Side-chain changes at an antibody interface with a Thermogladius Roadblock/LC7 protein

The target is a Roadblock/LC7 domain-containing protein from Thermogladius, or possibly one domain of it. Its site comprises a largely hydrophobic strand, the flanking loops and a charged helix face.

Target sequence: MEEAVLIVMDLNGRVMNFAADLNTPRELIESLSKLGYGAHKALSGLAAMVGLGGVGKIDFEVEGLHITVSQQAGRIIVVAHRALREVAGRGGAVAET

Starting antibody Fv: VH: QVQLQESGPGLVQPSQSLSITCTVSGFSLTSNSVHWVRQSPGKGLEWLGVIYKSDFEAYNAAFISRLSISKDNSKSQVFFKMNSLQTNDTAIYFCVRGDAYTEALDYWGQGTLVTVSA VL: DVLMTQTPLSLPVSLGDQASISCRSSQTLVDSNGDIRLEWYLQKPGQSPKLLIYKASNRASGVPDRFSGSGSGTDFTLKISRVEAADLGVYYCFQQVQLFNTFGGGTKLEIK

The predicted pose of the binder on its target:
């Protein structure tokens, strides 16, 4: 099973809504929201310093989680899911757990 | 003794902001969460939001657009601010401790009545 | 987003009766640690609510053993084996399984 978390935040980093499976700990939702907001603010600040507009999307991986941070319609959106690391032992197919 | 005490304005006019201070004693805001709950006349309990020991905040979705919660650990105070009050926001407002281990709402303030009238 | 449905809305009893109050959630209240994040509160007239039961079945300190909580998954029950005058008031269930917490609508325990 793919672990997937969706978090929708306001521009101040407060969580407005989320979607996660029921065994997702609150602490993970908290950590992902802080990480996504922090990344968004840091990169938006850097873009502004060099005269660029807003940040559209940020993609990165932390401890096997693929994380996408974007801004849409005045919201910061964080999507996290388990990054697929290997296909060995399944004939090249992506393993899903 | 664990105690929480709300201090608020009592009367607020429509469209104005509400500020309530919760002063706590007998525990540390670095060890426990504080929740905000209200009770309207003729209605039940309504959970509004929480601030955790980590400063992480969570809000009832119906209120997040006009509500903010903050705290000052050194003063043992939690702050509640809600904008754009209407008459249906008339309620008793409580600050409530979340236990450090169970997270149950184990100590409640006495509540402060806020009346919103034109 | 977790809906909490309490029944009945009002429960008239005679003193000494057994009372049973139901709470149903729209999704499981078992958290990532395996704990059932369901609590019961009693609000007596003119008072702040008081914690009775946490994690579905554990009595809070000072709560008499005539109160018992049970249930799993999405269906929960609070039982009072012998109702006393001090037990009258409004009972609320509460969930905090993930991020957004919710109370049930309340059940008023009152004398017939």
């Amino acid at each position: 099973m793919e672990e997937a978390v969706l978090i929708v935040m306001d521009l101040n980093g407060r969580v407005m809504n989320f979607a996660a499976d029921l065994n997702t700990p609150r602490e993970l939702i908290e950590s992902l929201s802080k990480l996504g907001y922090g990344a968004h603010k840091a990169l938006s600040g850097l873009a502004a310093m060099v005269g660029l507009g807003g940040v559209g999307k940020i993609d990165f991986e932390v401890e096997g989680l693929h994380i996408t941070v974007s801004q849409q319609a005045g919201r910061i959106i964080v999507v996290a899911h388990r990054a697929l690391r290997e296909v060995a032992g399944r004939g090249g197919a992506v393993a899903e757990t | 003794q664990v105690q929480l005490q709300e201090s608020g304005p009592g009367l607020v006019q429509p469209s104005q902001s509400l500020s309530i201070t919760c002063t706590v004693s007998g525990f540390s805001l670095t060890s426990n969460s504080v929740h905000w709950v209200r009770q309207s006349p003729g209605k039940g309990l309504e959970w509004l939001g929480v601030i955790y020991k980590s400063d992480f905040e969570a809000y009832n979705a119906a209120f997040i657009s006009r509500l903010s919660i903050s705290k000052d650990n050194s003063k043992s105070q939690v702050f509640f601010k809600m904008n754009s009050l209407q008459t249906n926001d008339t309620a008793i407002y409580f600050c409530v401790r979340g236990d450090a281990y169970t997270e149950a709402l184990d100590y409640w303030g006495q509540g402060t009545l806020v009346t919103v009238s034109a | 987003d977790v809906l909490m449905t309490q029944t009945p809305l009002s429960l008239p009893v005679s003193l000494g009766d057994q009372a049973s109050i139901s709470c149903r959630s729209s999704q499981t209240l078992v958290d990532s640690n395996g704990d059932i994040r369901l609590e019961w509160y009693l609000q007596k007239p003119g008072q702040s609510p008081k914690l009775l039961i946490y994690k579905a079945s554990n009595r809070a300190s000072g709560v008499p053993d005539r109160f018992s909580g049970s249930g799993s998954g999405t269906d929960f029950t609070l039982k009072i084996s012998r109702v006393e005058a001090a037990d009258l008031g409004v009972y609320y269930c509460f969930q905090q399984v993930q991020l957004f917490n919710t109370f049930g609508g309340g059940t008023k325990l009152e004398i017939k």

Every structure and binding outcome described here comes from computation rather than measurement. Binder residues are marked HC (heavy chain) or LC (light chain) and numbered sequentially along each chain; unmarked residues belong to the target.

At the start, LC Q98, LC L99 and LC F100 gather around F18 on the strand. On the helix, HC Y52 and HC E103 meet R26, while HC S54 and HC F56 meet E30.

1. With HC S31T, HC Y101T, LC Q98S and LC F100W in the binder, predicted affinity falls sharply below that of the starting design. The candidate has no reliable placement. Neither HC position has a steady contact beforehand, so the likelier causes are shortening LC Q98, which hydrogen-bonds to the backbone of D21 and T24, and enlarging LC F100 against N17 and F18.

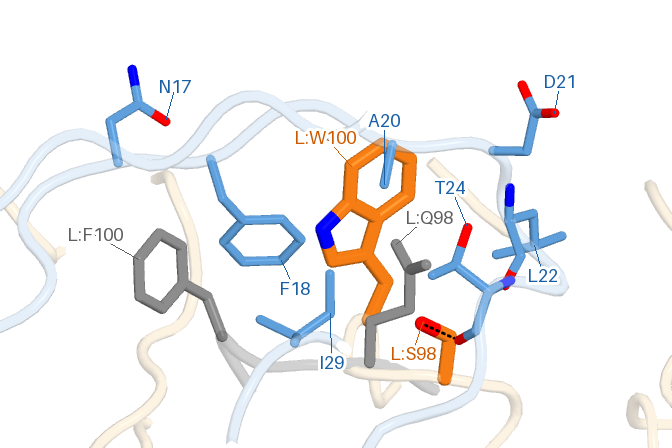
LC Q98S and LC F100W near N17, F18, D21 and T24, with old side chains gray, new ones orange and target residues blue. Throughout, dashed lines are the polar contacts of just the one model drawn; the text counts only contacts that most of the models share.

2. After HC S31D, LC R37Q, LC V97L and LC F100Y, expected affinity roughly matches that of the starting design, which remains the current lead. The first two positions make no steady contact, and LC L97 only grazes L22 and R26. LC Y100 keeps F18 but loses N17, and the salt bridge from HC E103 to R26 disappears. New contacts, including hydrogen bonds from LC S32 to the N23 backbone, may compensate.

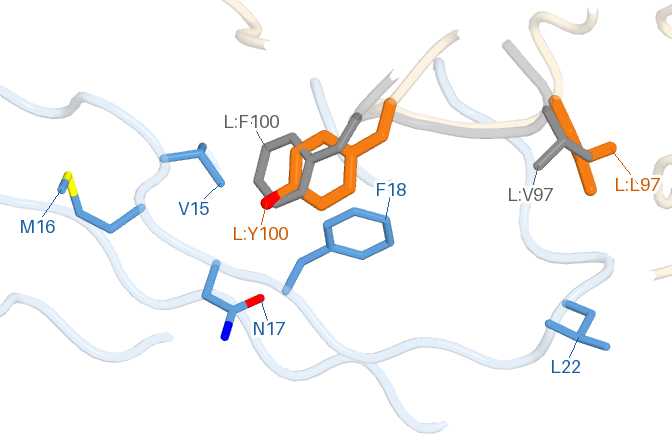
LC F100Y and LC V97L beside N17, F18 and L22.

3. The model suggests that HC Y52W with LC L99I leaves affinity higher than before, and this candidate becomes the current lead. HC W52 still lies against R26, and LC I99 against V15, F18 and R26. Nearby, HC F56 gains S33 and LC F100 gains V15. A broader ring may suit the arginine, and isoleucine's branching may improve the fit, but the two effects cannot be separated.

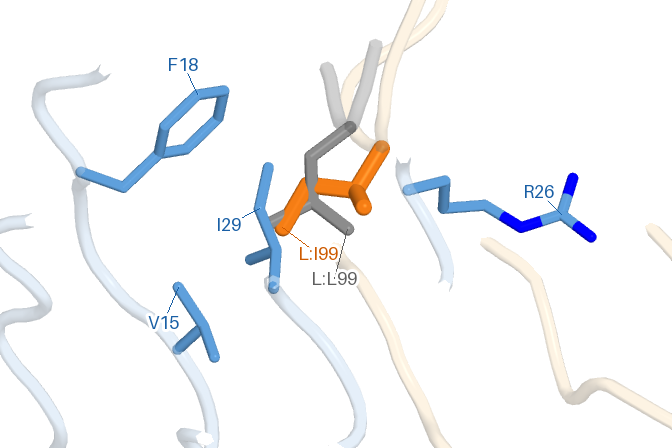
LC L99I among V15, F18, R26 and I29.

4. When HC W52D and LC S32F enter the binder, predicted affinity drops steeply. No dependable complex emerges. Aspartate could in principle pair with R26, but it removes the ring resting there, while phenylalanine may crowd N23 and P25, where the small LC S32 fits.

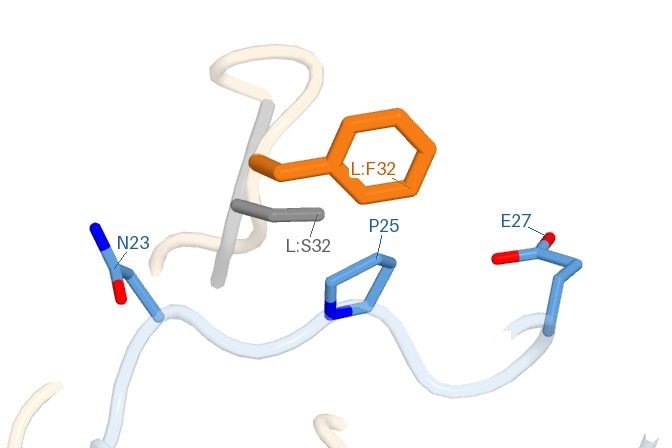
LC S32F near N23, P25 and E27.

5. After HC F56Q, HC Y59S, LC I99L and LC F100P, the binder shows a predicted loss in affinity relative to the current lead. It shifts on the target: HC Q56 and HC S59 hydrogen-bond to the backbone of G13 and V15 respectively, and HC E57 forms a salt bridge with R14. However, LC L99 gives up V15 and R26 for N17, and LC P100 loses the phenylalanine's whole contact from V15 to F18. The polar gains apparently do not repay the lost packing.

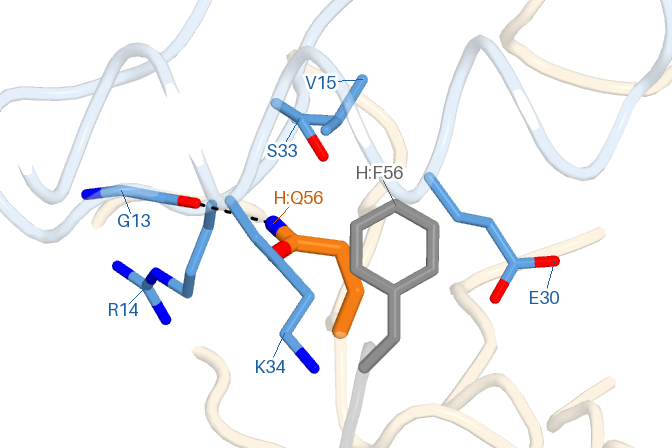
HC F56Q with G13, V15, E30 and S33.

6. The model suggests that LC S32G with LC F100M leaves affinity far lower than before. The binding position becomes uncertain. Glycine may loosen the loop that meets N23 and P25, and flexible methionine, although hydrophobic, lacks the flat face that phenylalanine lays along the strand.

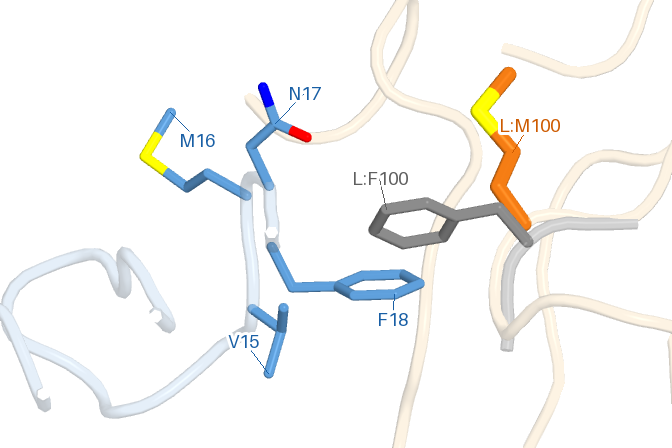
LC F100M beside V15 to F18, superimposed on the earlier design's pose.

7. With HC S54T and LC S32D in place, computed affinity falls. HC T54 retains the hydrogen bonds to E30 and K34, and LC D32 still touches N23 and P25, so the contacts do not explain the loss. One possibility is the cost of bringing an unpaired carboxylate to the interface.

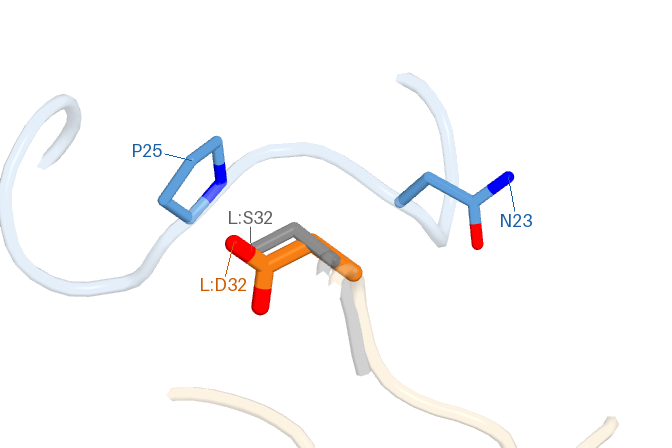
LC S32D next to N23 and P25.

8. After HC F56W and LC T28A, the binder shows a predicted gain in affinity, and both changes are carried forward. HC W56 keeps E30 and exchanges V15 and S33 for R26, I29 and K34. LC A28 now only brushes L22, and HC S54 loses its backbone hydrogen bond to K34. Wider coverage of the helix by tryptophan is a plausible benefit, though it is not tested alone.

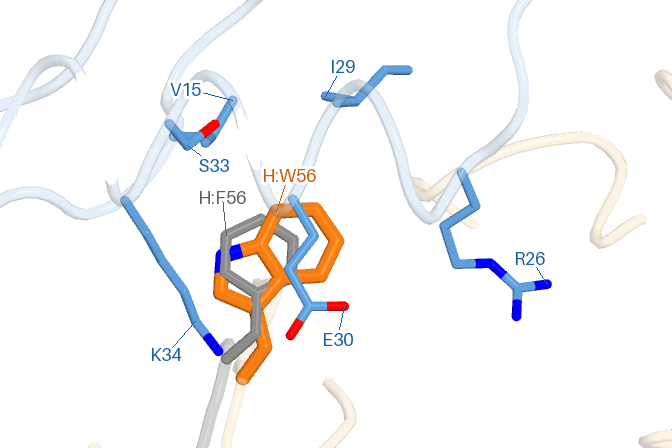
HC F56W with V15 and the helix residues R26, I29, E30, S33 and K34.

9. The model suggests that HC S54W with LC I99L leaves affinity much lower. The candidate cannot be placed with confidence. Leucine is accommodated at LC position 99 in the starting design, so suspicion falls more on the bulky tryptophan, which replaces a small hydroxyl partner of E30.

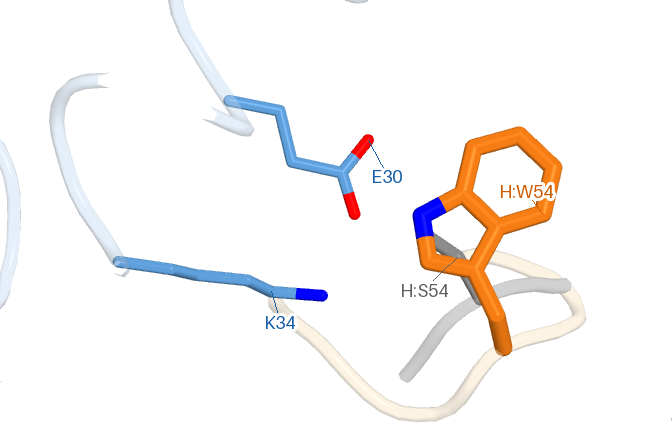
HC S54W near E30 and K34, overlaid on the earlier design's pose.

10. When HC S54T, HC A58N, LC A28V and LC Q98K go into the binder, predicted affinity rises, making this the current lead. LC K98 stays against F18 and hydrogen-bonds to the backbone of D21, L22 and T24, where the glutamine it replaces bonds only to D21. Lysine's ammonium group is well suited to such a cluster of carbonyls. HC N58 and LC V28 merely skim V15 and L22. HC T54 keeps its bond to E30, and its presence here hints that LC S32D is the liability in candidate 7.

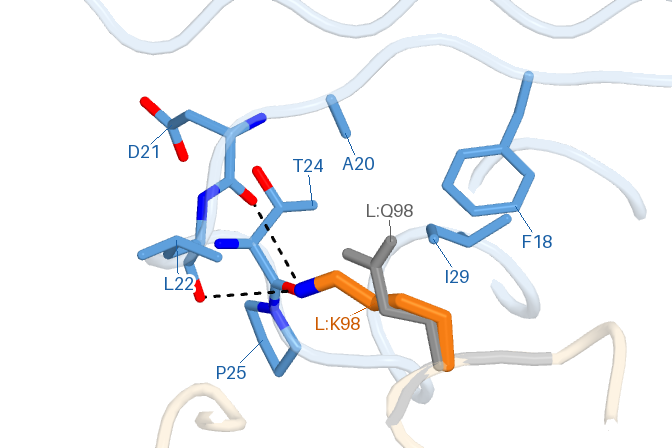
LC Q98K with F18, D21, L22 and T24.

11. After HC Y101T and LC N101F, the binder shows a computed gain in affinity over the current lead and replaces it. Neither position steadily touches the target before or after, so contacts offer no explanation. An indirect effect on the shape of the two CDR3 loops is possible.

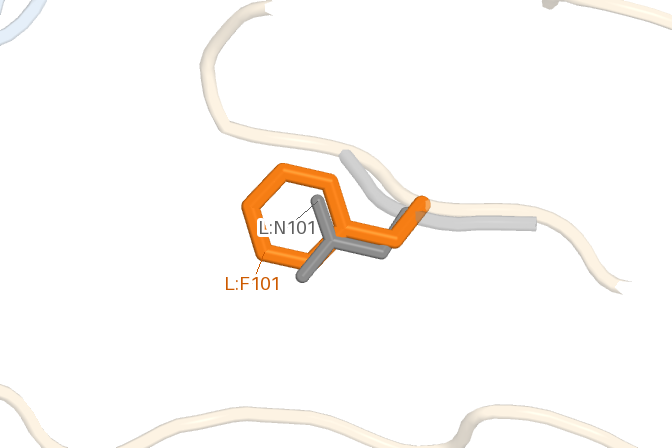
LC N101F, with no target residue close enough to be drawn.

12. The model suggests that HC W52E, HC T54K, HC Y59D and HC E103Q together leave affinity far below that of the current lead. The new charges look complementary to R26, E30 and R14, yet no credible complex forms. The changes remove aromatic packing from both arginines, as well as the salt bridge to R26 and the hydroxyl at E30. Charge matching seems a poor substitute for these contacts.

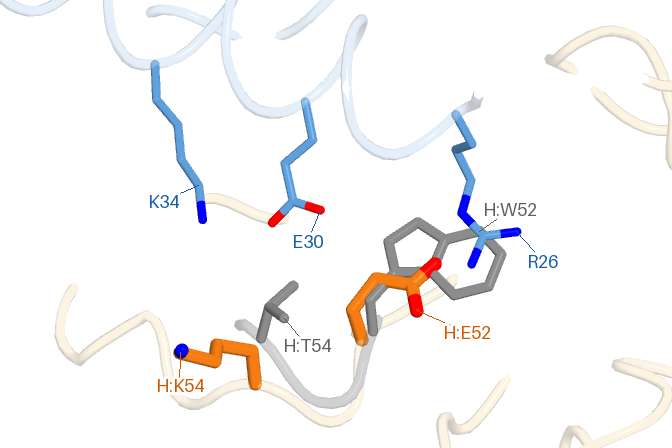
HC W52E and HC T54K near R26, E30 and K34, set on the earlier design's pose.

13. With HC T54Y and LC F100S introduced, expected affinity falls heavily. The binder finds no well-defined position. Tyrosine may be too large beside E30, as tryptophan may be in candidate 9, and serine is probably too small and polar to cover V15 to F18.

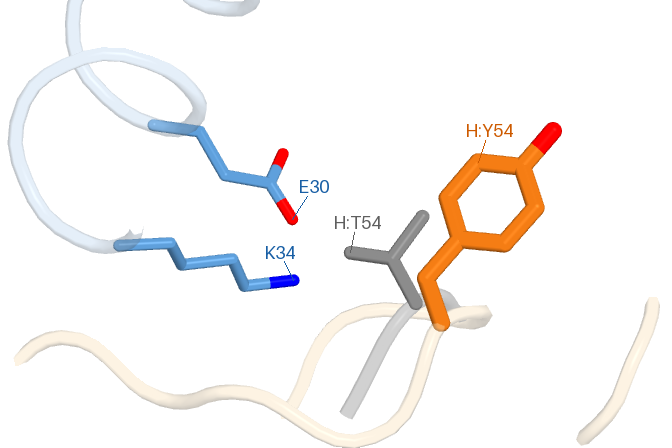
HC T54Y beside E30 and K34, superimposed on the earlier design's pose.

14. After HC E103Q and LC F100L, the binder shows a large predicted loss in affinity. Its placement is unreliable, although both changes look conservative. Glutamine lacks the charge that pairs with R26, and leucine offers the strand no ring. Candidate 2 loses the same salt bridge without a net penalty, which tentatively points to the missing ring.

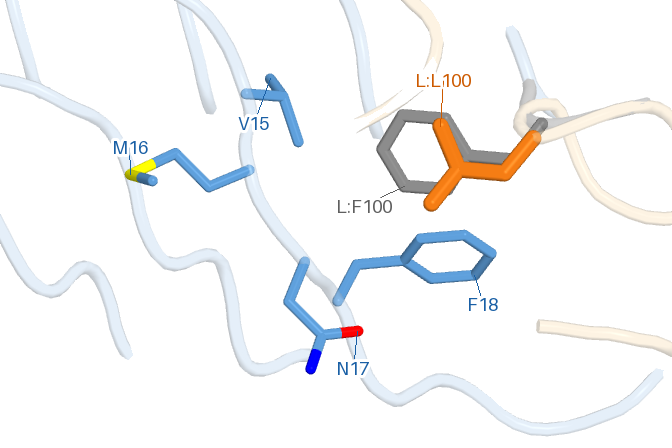
LC F100L along V15 to F18, overlaid on the earlier design's pose.

15. The model suggests that HC W56Y with LC I99V leaves affinity greatly reduced. No trustworthy arrangement is found. Each change keeps the chemical class but shrinks the side chain, one on the helix and the other among V15, F18 and R26. Size therefore appears to matter at one or both positions.

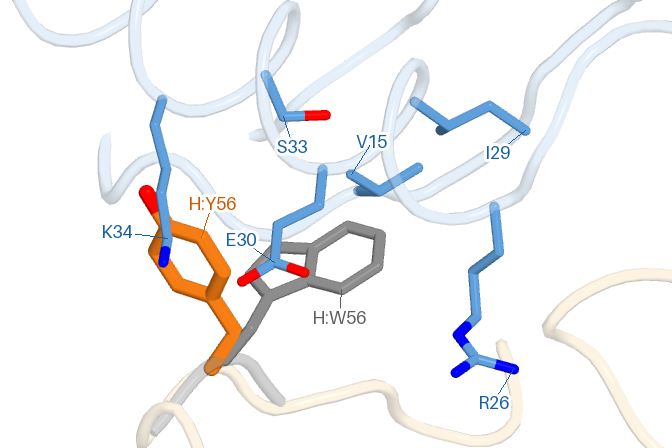
HC W56Y near R26, I29, E30 and K34, set on the earlier design's pose.

16. When HC Y59I, LC D31S, LC K98H and LC F100K enter the binder, modelled affinity plunges. The geometry of the complex is unresolved. Histidine probably cannot match lysine's reach to the L22 and T24 backbone, LC K100 would put a charge on the hydrophobic strand, and HC I59 offers R14 no ring. LC D31 has only a marginal contact with L22 to lose.

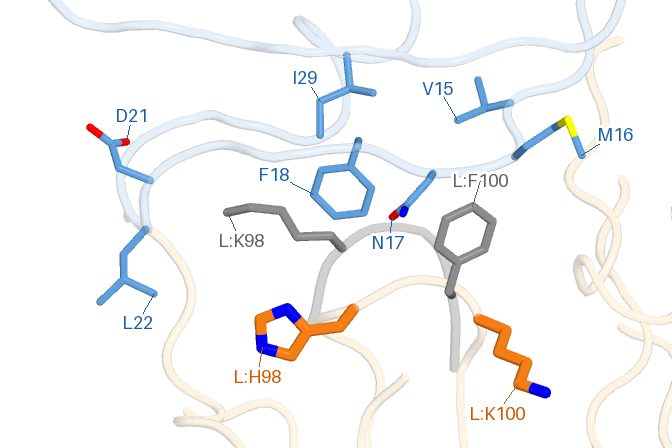
LC K98H and LC F100K near V15 to F18, D21 and L22, shown on the earlier design's pose.

17. After HC T54D and LC F100I, the binder shows a large computed loss in affinity relative to the current lead. It sits differently on the target: HC D54 forms a salt bridge with R26 in place of the bond to E30, and LC I100 only grazes N17, F18 and A19. Repulsion from E30 and poorer strand packing could both contribute.

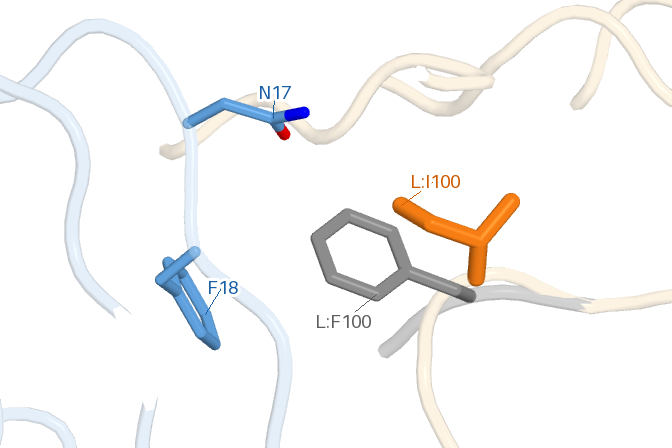
LC F100I beside N17 and F18, with the old binder laid onto the new pose.

Candidate 11 is the best design overall, with a confidently modelled interface and predicted binding far better than at the start. Relative to the starting design, it carries HC Y52W, HC S54T, HC F56W, HC A58N, HC Y101T, LC T28V, LC Q98K, LC L99I and LC N101F.

Final sequence: VH: QVQLQESGPGLVQPSQSLSITCTVSGFSLTSNSVHWVRQSPGKGLEWLGVIWKTDWENYNAAFISRLSISKDNSKSQVFFKMNSLQTNDTAIYFCVRGDATTEALDYWGQGTLVTVSA VL: DVLMTQTPLSLPVSLGDQASISCRSSQVLVDSNGDIRLEWYLQKPGQSPKLLIYKASNRASGVPDRFSGSGSGTDFTLKISRVEAADLGVYYCFQQVKIFFTFGGGTKLEIK

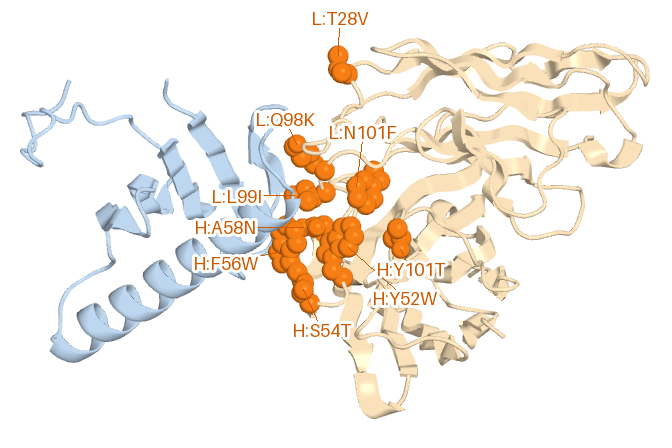
The whole final complex, with the target pale blue, the binder pale orange and side chains that differ from the start as orange spheres.

The predictions favor hydrophobic cover around V15 and F18, supplied by LC I99 and LC F100. Among candidates that replace this phenylalanine, only the one with tyrosine holds level. For the loop from L22 to P25, they favor a long hydrogen-bond donor, LC K98, and a small neutral neighbour, LC S32. On the helix they favor broad rings, HC W52 and HC W56, with a small hydroxyl residue at HC position 54 for E30 and HC E103 paired with R26. HC Y59 and the framework residues HC I64 and HC L67 hold R14.

Because every candidate combines changes, these preferences remain inferences. The predictions argue against shrinking the hydrophobic contacts, putting bulky or acidic residues at HC position 54 or LC position 32, and trading aromatic packing for charges that merely look complementary.